An arginine on a loop of the target, disease resistance protein RGA2-like from Prunus, sits among acidic and basic side chains of the starting antibody Fv. The structures and verdicts here come from computation, not from measured binding.

Target sequence, possibly a single domain: MVALPEWFQGAANTLQLLFIARCENLEALPEWLRSFISLTKLIIRGCQKLSSLPEGMRSLTSLRDLRIENCLGLERRCQRDIGEDWPKISHVPHVSFHLFD

Starting Fv: VH: EVQLQESGPSLVKPSQTLSLTCSVTGDSITRDLWSWIRKFPGNKLEYMGYIYSSGGTYYHPSLKSRISITRDTSKNQYYLQLNSVTTEDTATYYCARSYGLYWGQGTSVTVSS VL: DIVLTQSPATLSVTPGDSVSLSCRASQSVGKNLHWYQQKSHESPRLLIKYTSTSMSGIPSRFSGSGSGTDFTLSINSVETEDFGMYFCQQNRGNPLTFGGGTKLEIK

The two are predicted to dock like this:
């Protein structure tokens, strides 16, 4: 899967939890993610081709918990203060990373 | 302001375990990843490993069989344990926020009989 | 492991000279190449992140360039406080690695 299904956009106003897992060929999260204004928790796991977060992450002001697991490229880019994508998520109170073997 | 300070023995005998503490002030160790880095004589730097905000760890493959990085979140400290040391483990040991954004002062450790 | 080779090992210069320090990666690291300075009796300090982005408070005489496998740290008009060790570091892959360093010393 190179891109997320567009039917997710229909749930944008109400969805509070999004779990994106094992999307090994997914290269980018879509900018329409910005529409998920009620989202409080986002988990991205095992998406090894993701190399950046979309600018739309800045609009997720209800987001309280962002977990990045087994996504080495995103882990590097999202490190607090040093990562190039950190400004896109600096508003999120809890950002966590993990790398499983 | 984030500050890191290493502490522990400056001399350890071969085959023993090296144990170091990093005390962190000005930030919570649950918010980022935290590294142990060492500098050998001759100015070679090596990442030994890190502990993630989740509590999970990554270790350099050459050290994996004898290294442990742990933390105590109530003391805002994290720890290095290196088992079965040899003279080749003689180095200055640093703790650091993330991959090297802020560093401690470093602590010199000599492994000698 | 991604090996970073720094050259030259030592640069002897007079204050006011301009210099370039080289870092070559054994495989592409994209822009994930960072530069540290370590002066005598001090801890390393991050100078340049992601090839060319200067950290806050770093003098404008320091600049970084390159991509992929070949990277350069440039110092225009070296000042006496610039003498010390310079290391490149990659965070593209695990394990994270440093180059062997370049010593910048007074001639």
């Amino acid at each position: 899967m190179v891109a997320l299904p567009e039917w997710f956009q229909g749930a944008a106003n109400t969805l509070q939890l999004l779990f994106i897992a094992r999307c090994e060929n997914l290269e980018a999260l879509p900018e329409w993610l910005r529409s998920f204004i009620s989202l409080t928790k986002l988990i991205i796991r095992g998406c090894q081709k993701l190399s950046s977060l979309p600018e739309g992450m800045r609009s997720l002001t209800s987001l309280r918990d962002l977990r990045i697991e087994n996504c080495l490229g995103l882990e590097r880019r999202c490190q607090r203060d040093i990562g190039e994508d950190w400004p896109k998520i600096s508003h999120v109170p809890h950002v966590s990373f993990h790398l499983f073997d | 302001e984030v500050q890191l300070q290493e502490s522990g023995p400056s001399l350890v005998k071969p085959s023993q375990t090296l144990s170091l503490t990093c005390s962190v002030t000005g930030d919570s160790i649950t918010r980022d990843l935290w590294s142990w880095i060492r500098k050998f004589p001759g100015n070679k730097l090596e990442y030994m490993g890190y502990i993630y905000s989740s509590g999970g760890t990554y270790y350099h493959p050459s050290l994996k069989s004898r290294i442990s990085i742990t933390r105590d979140t109530s003391k805002n400290q994290y720890y290095l344990q290196l088992n079965s040391v040899t003279t080749e483990d003689t180095a200055t040991y640093y703790c650091a926020r993330s991959y090297g954004l802020y560093w401690g002062q470093g602590t010199s450790v000599t492994v000698s009989s | 492991d991604i090996v970073l080779t720094q050259s030259p090992a030592t640069l002897s210069v007079t204050p006011g000279d301009s210099v370039s320090l080289s870092c070559r990666a054994s495989q592409s690291v994209g822009k994930n190449l960072h530069w540290y300075q370590q002066k005598s009796h001090e801890s390393p300090r991050l100078l340049i992140k992601y090839t060319s982005t200067s950290m806050s408070g770093i003098p404008s005489r320091f600049s970084g360039s390159g991509s992929g496998t070949d990277f350069t740290l440039s110092i225009n008009s070296v000042e006496t406080e610039d003498f010390g060790m310079y290391f490149c570091q990659q965070n593209r892959g695990n394990p994270l690695t440093f180059g062997g360093g370049t010593k910048l010393e007074i001639k």

Numbering is sequential along each chain. Antibody residues are marked VH or VL, and unmarked residues belong to the target. That arginine is R80, flanked by a helix carrying E75 and R76 and a strand running from H94 to H98. The starting Fv is the current lead until a design improves on it.

The first design is VH D27->L + VH T57->R + VL L96->E. VH D27 forms a salt bridge with R80, while VH T57 grazes L99 and VL L96 grazes R76. The combination is predicted to be very harmful. No reliable pose emerges; losing the salt bridge may contribute, but the substitutions cannot be separated.

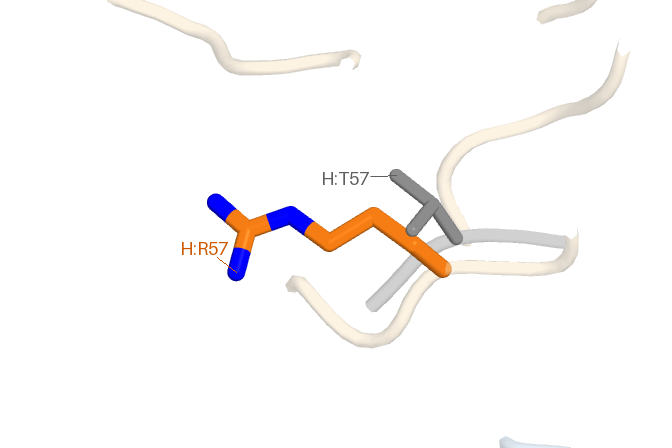
VH T57->R, with no target residue near enough to draw; close-ups show old side chains in gray, new ones in orange and target residues in blue. Here and below, any dashes link polar atoms that lie close in one sampled model; only those that persist from model to model count as bonds in the text.

VH Y50->R + VH Y52->Q + VH S54->R reworks CDR-H2. VH Y50 skims R76, VH Y52 hydrogen-bonds to E75 and lies against F97, H98 and L99, and VH S54 hydrogen-bonds to H98 and the F97 backbone. A much weaker binder is expected. The model cannot place it confidently, perhaps because glutamine cannot replace the broad aromatic face of VH Y52.

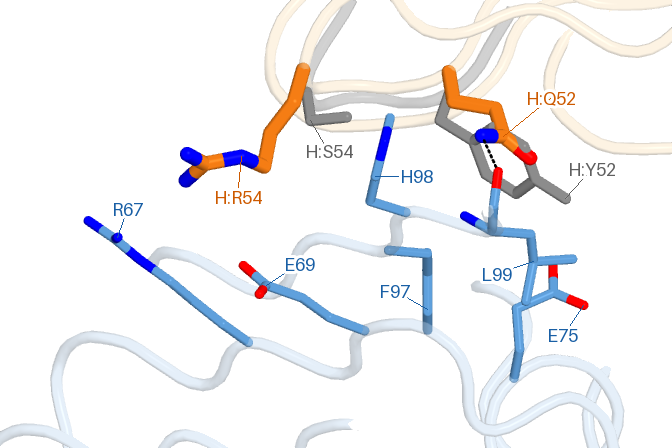
VH Y52->Q and VH S54->R with target R67, E69, E75, F97, H98 and L99.

VH S54->V + VL Y50->V + VL N91->S spans both chains. Besides the serine's hydrogen bonds, it affects VL Y50, which bonds to the R76 backbone and covers G83 and E84, and VL N91, which rests on R76. These substitutions are predicted to be strongly harmful. The pose is uncertain, and the cost may come from disturbing several parts of the site together.

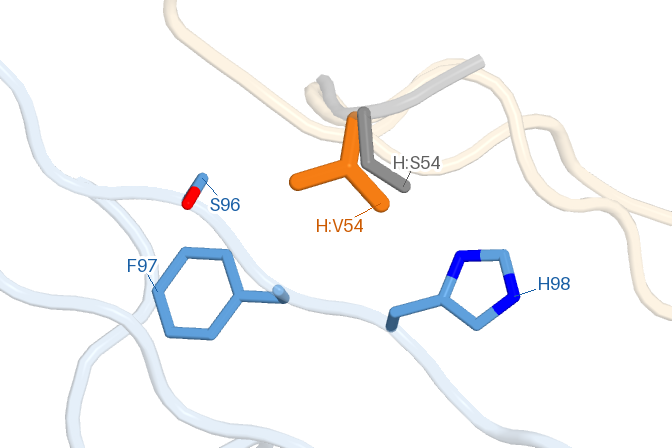
VH S54->V, overlaid on the lead's pose, with target S96, F97 and H98.

VL R92->E reverses a CDR-L3 charge that only brushes L72. This design is expected to bind far more weakly. It has no dependable pose, and so slight a contact does not explain the loss.

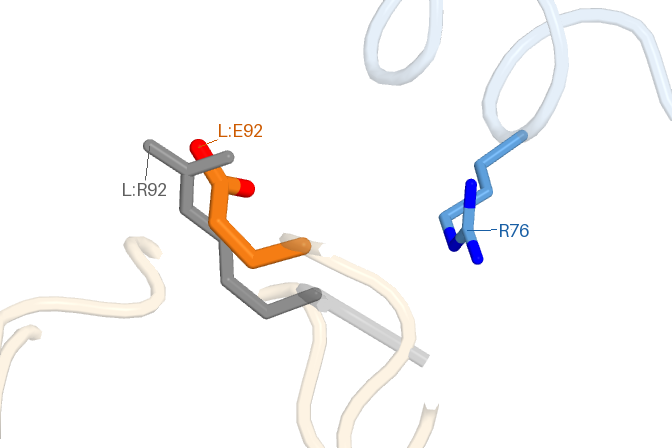
VL R92->E with target R76.

VL K49->M changes a framework lysine that lies against I82 and hydrogen-bonds to the backbone of D81 and I82. The prediction is that this is very harmful. No convincing complex forms, plausibly because methionine keeps the long aliphatic chain but lacks the amine that donates to backbone carbonyls.

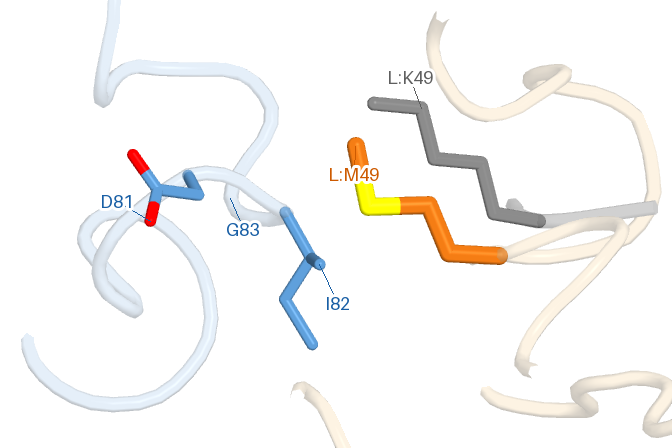
VL K49->M with target D81, I82 and G83.

In VH D32->K, the original aspartate presses against R80 and forms a salt bridge with it. A far weaker binder is expected. Its placement is unresolved, but lysine probably turns an attraction into a repulsion.

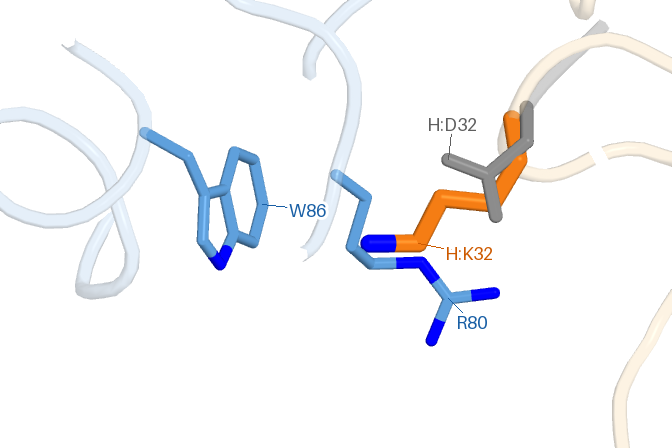
VH D32->K, overlaid on the lead's pose, with target R80 and W86.

The next design is VH S53->N + VH Y58->S + VH L101->E. VH S53 lightly meets V95 through F97, VH Y58 grazes L99, and VH L101 leans on D81. Together they are predicted to be highly harmful. Without a trustworthy pose, one can only suspect the glutamate, whose charge would sit beside D81.

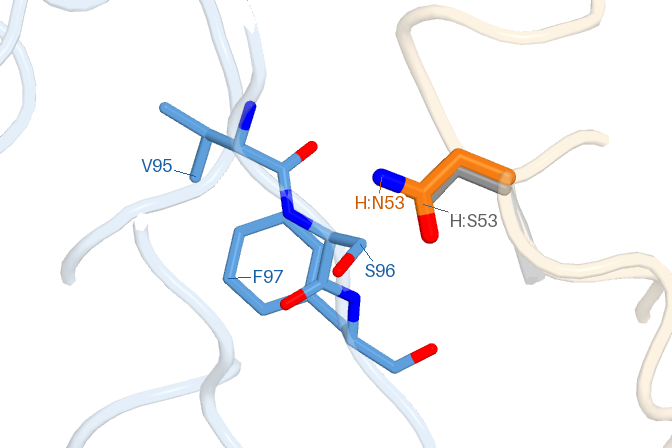
VH S53->N, overlaid on the lead's pose, with target V95, S96 and F97.

VH S54->V + VL K49->Y + VL Y50->F replaces side chains that hydrogen-bond to the target backbone at F97, at D81 and I82, and at R76, respectively. Binding is expected to be much weaker. The pose is again unreliable; removing the VL K49 amine is a likely contributor, given the methionine result.

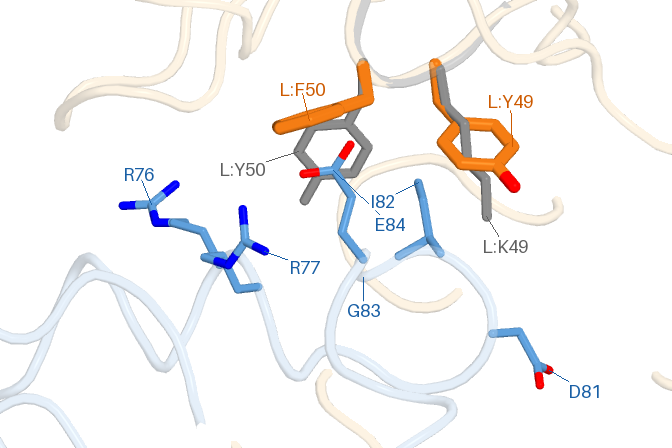
VL Y50->F and VL K49->Y, overlaid on the lead's pose, with target R76, R77 and D81 through E84.

VH R31->Y removes an arginine that lies against R80 despite their shared positive charge. On its own, the substitution is predicted to be very harmful. No credible pose results, so relieving the apparent repulsion is evidently not enough.

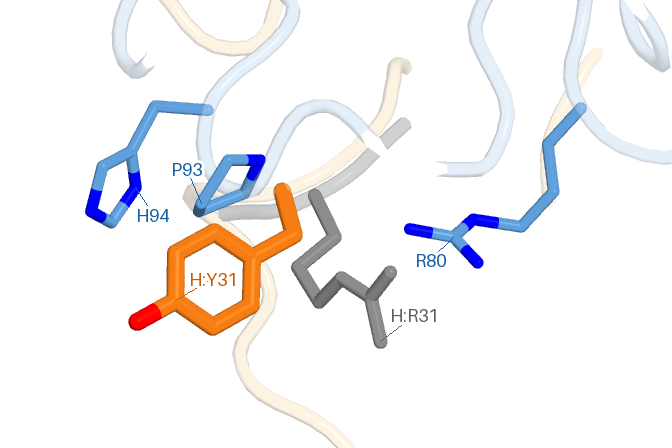
VH R31->Y with target R80, P93 and H94.

VH R31->N puts a smaller, polar residue in place of the same arginine beside R80. This too is expected to give a far weaker binder. The complex is not confidently modelled, which suggests that the arginine's contact is useful in the starting arrangement.

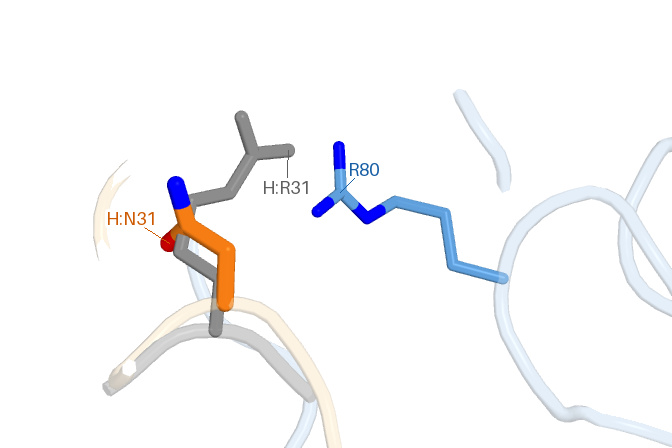
VH R31->N, overlaid on the lead's pose, with target R80.

VH R31->Y + VH G56->S + VL Y50->L alters that arginine along with a glycine that skims H98 and the tyrosine that bonds to the R76 backbone and covers G83 and E84. The combination is predicted to be helpful and becomes the current lead. VH Y31 now lies on H94 and V95, VH S56 contacts L99 and hydrogen-bonds to its backbone, and VL L50 rests on E84. VH D32 and VH S53 gain backbone-to-backbone hydrogen bonds with V95 and F97, and VH L33 reaches E75. The VH S54 bond to F97 and the VH R97 salt bridge to D81 are lost. Better pairing with the target strand may explain the gain. Since VH R31->Y alone is predicted to be harmful, its effect appears to depend on its partners.

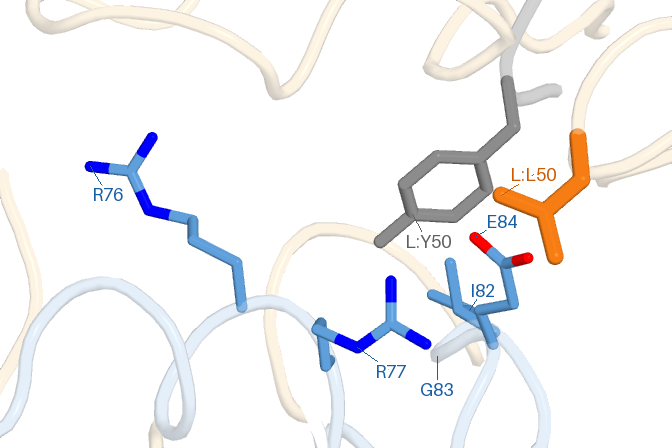
VL Y50->L with target R76, R77, I82, G83 and E84.

On this lead comes VH S54->G + VH L101->I + VL R92->E. VH S54 now touches H98 and F100 and bonds to the L99 backbone, VH L101 lies along R80, D81 and I82, and VL R92 grazes R76. The design is expected to be a much weaker binder. VH G54 and VL E92 hydrogen-bond through their backbones to F97 and R76, and VH Y99 reaches I82, but VH I101 retains only R80. VH L33 and VL L46 lose their contacts with E75 and I82, and VH Y52 loses its bond to E75. A looser hold around E75 may outweigh the gains.

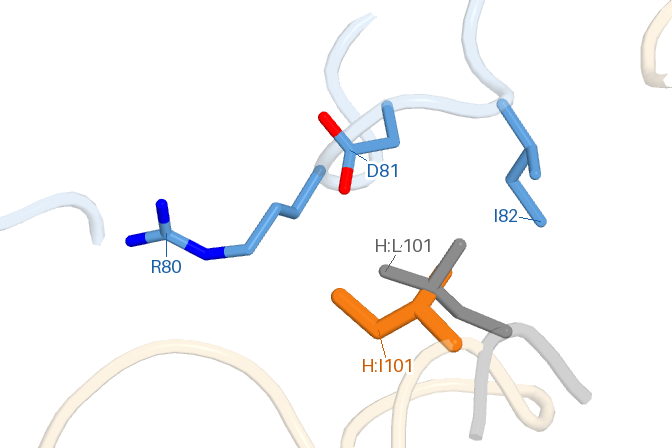
VH L101->I with target R80, D81 and I82.

VH Y50->R, now alone, replaces a tyrosine that makes only glancing contact with E75 and R76. It is predicted to be helpful and is carried forward. The arginine forms a salt bridge with E75, the likely source of the improvement. VL N32 and VL N91 settle against R76, while hydrogen bonds to R76 from VL N91 and VL N94 disappear. The earlier loss with VH R50 probably reflects its companion substitutions or the different lead.

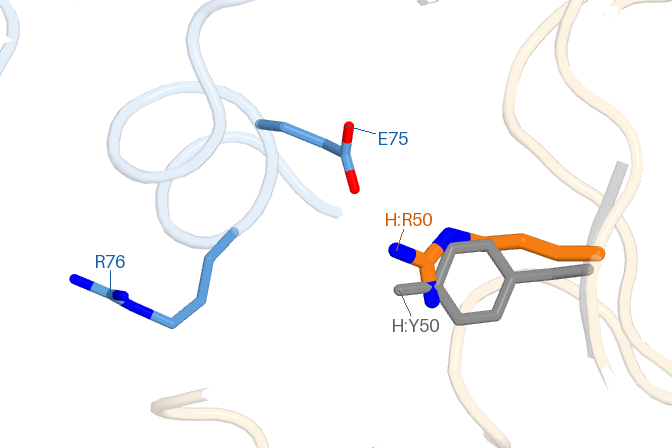
VH Y50->R with target E75 and R76.

VL R92->E returns by itself, with the arginine now near the like charge of R76. Here it is predicted to be harmless but no improvement, and the current lead stays. VL E92 hydrogen-bonds to R76 through its backbone without forming a salt bridge. The contacts do not explain why this lead tolerates it and the starting Fv does not.

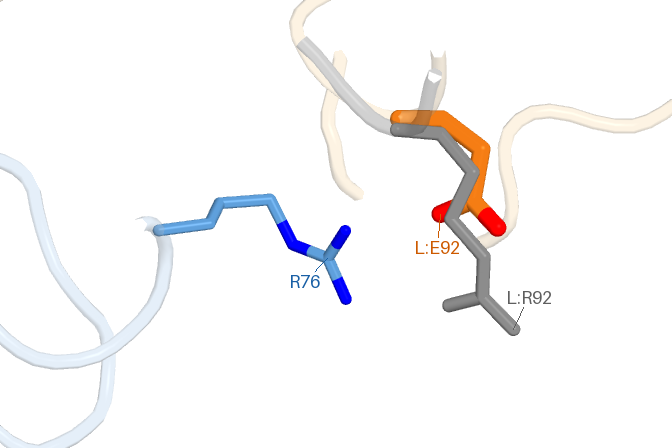
VL R92->E with target R76.

In VH S54->G + VH S98->G + VH L101->I, the outgoing residues respectively touch H98, hydrogen-bond to Q79, and lie along R80 through I82. A stronger binder is expected, and this becomes the current lead. The glycines make only faint contact, VH I101 sits on D81 and I82, VH Y99 gains packing against E75, and VH L33 leaves Q79. Smaller side chains may let the loops settle around E75. VH S98->G cannot take sole credit, because the earlier design with VH G54 and VH I101 also differs at VH position 50 and VL position 92.

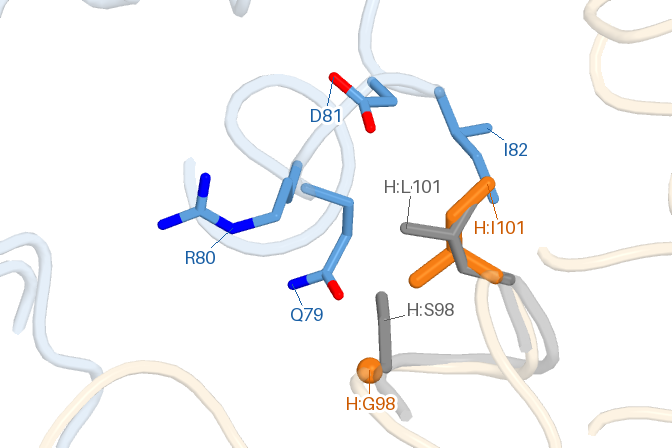
VH L101->I and VH S98->G with target Q79, R80, D81 and I82.

VH L33->M exchanges a leucine nestled against E75 and F97 for a more flexible hydrophobic residue. The predicted effect is neutral, so leucine stays. Methionine keeps the same partners, which probably explains the tie, and a new bond from the VH Y99 backbone to Q79 brings no evident benefit.

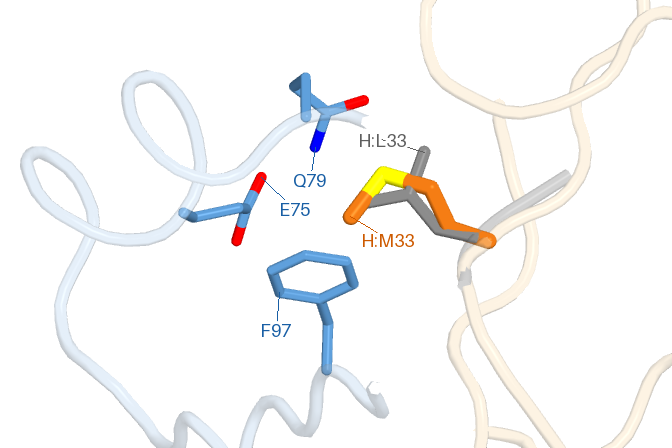
VH L33->M with target E75, Q79 and F97.

The best design overall is VH R31->Y + VH Y50->R + VH S54->G + VH G56->S + VH S98->G + VH L101->I + VL Y50->L. It has a confidently modelled interface and is expected to be a far stronger binder than the starting Fv.

Its sequence: VH: EVQLQESGPSLVKPSQTLSLTCSVTGDSITYDLWSWIRKFPGNKLEYMGRIYSGGSTYYHPSLKSRISITRDTSKNQYYLQLNSVTTEDTATYYCARGYGIYWGQGTSVTVSS VL: DIVLTQSPATLSVTPGDSVSLSCRASQSVGKNLHWYQQKSHESPRLLIKLTSTSMSGIPSRFSGSGSGTDFTLSINSVETEDFGMYFCQQNRGNPLTFGGGTKLEIK

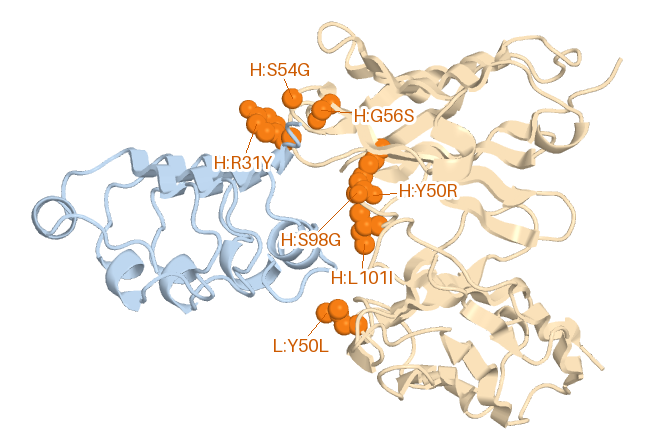
The final complex, with the target in pale blue, the Fv in pale orange and side chains that differ from the start as orange spheres.

For this target, the predictions favor surrounding E75 with a positive charge at VH R50 and hydrogen-bonding aromatics at VH Y52 and VH Y99, with a hydrophobic residue at VH position 33 bridging to F97. R80 is best met by the acid at VH D32. The stretch from H94 to L99 suits backbone pairing from VH D32 and VH S53, aromatic packing from VH Y31 and a small hydrogen-bonding side chain at VH S56. Around D81 and I82, the favored arrangement combines the amine of VL K49 and the hydrogen bond of VH Y102 with aliphatic packing from VH I101 and VL L46, while VL L50 covers E84.

The predictions argue against a positive charge at VH position 32 and against removing the VL K49 amine. Less certainly, they disfavor losing the VH Y52 ring, placing valine or arginine at VH position 54, and putting an acid beside D81. Nor do they reward removing like charges for its own sake, since the effects at VH position 31 and VL position 92 depend on the rest of the design.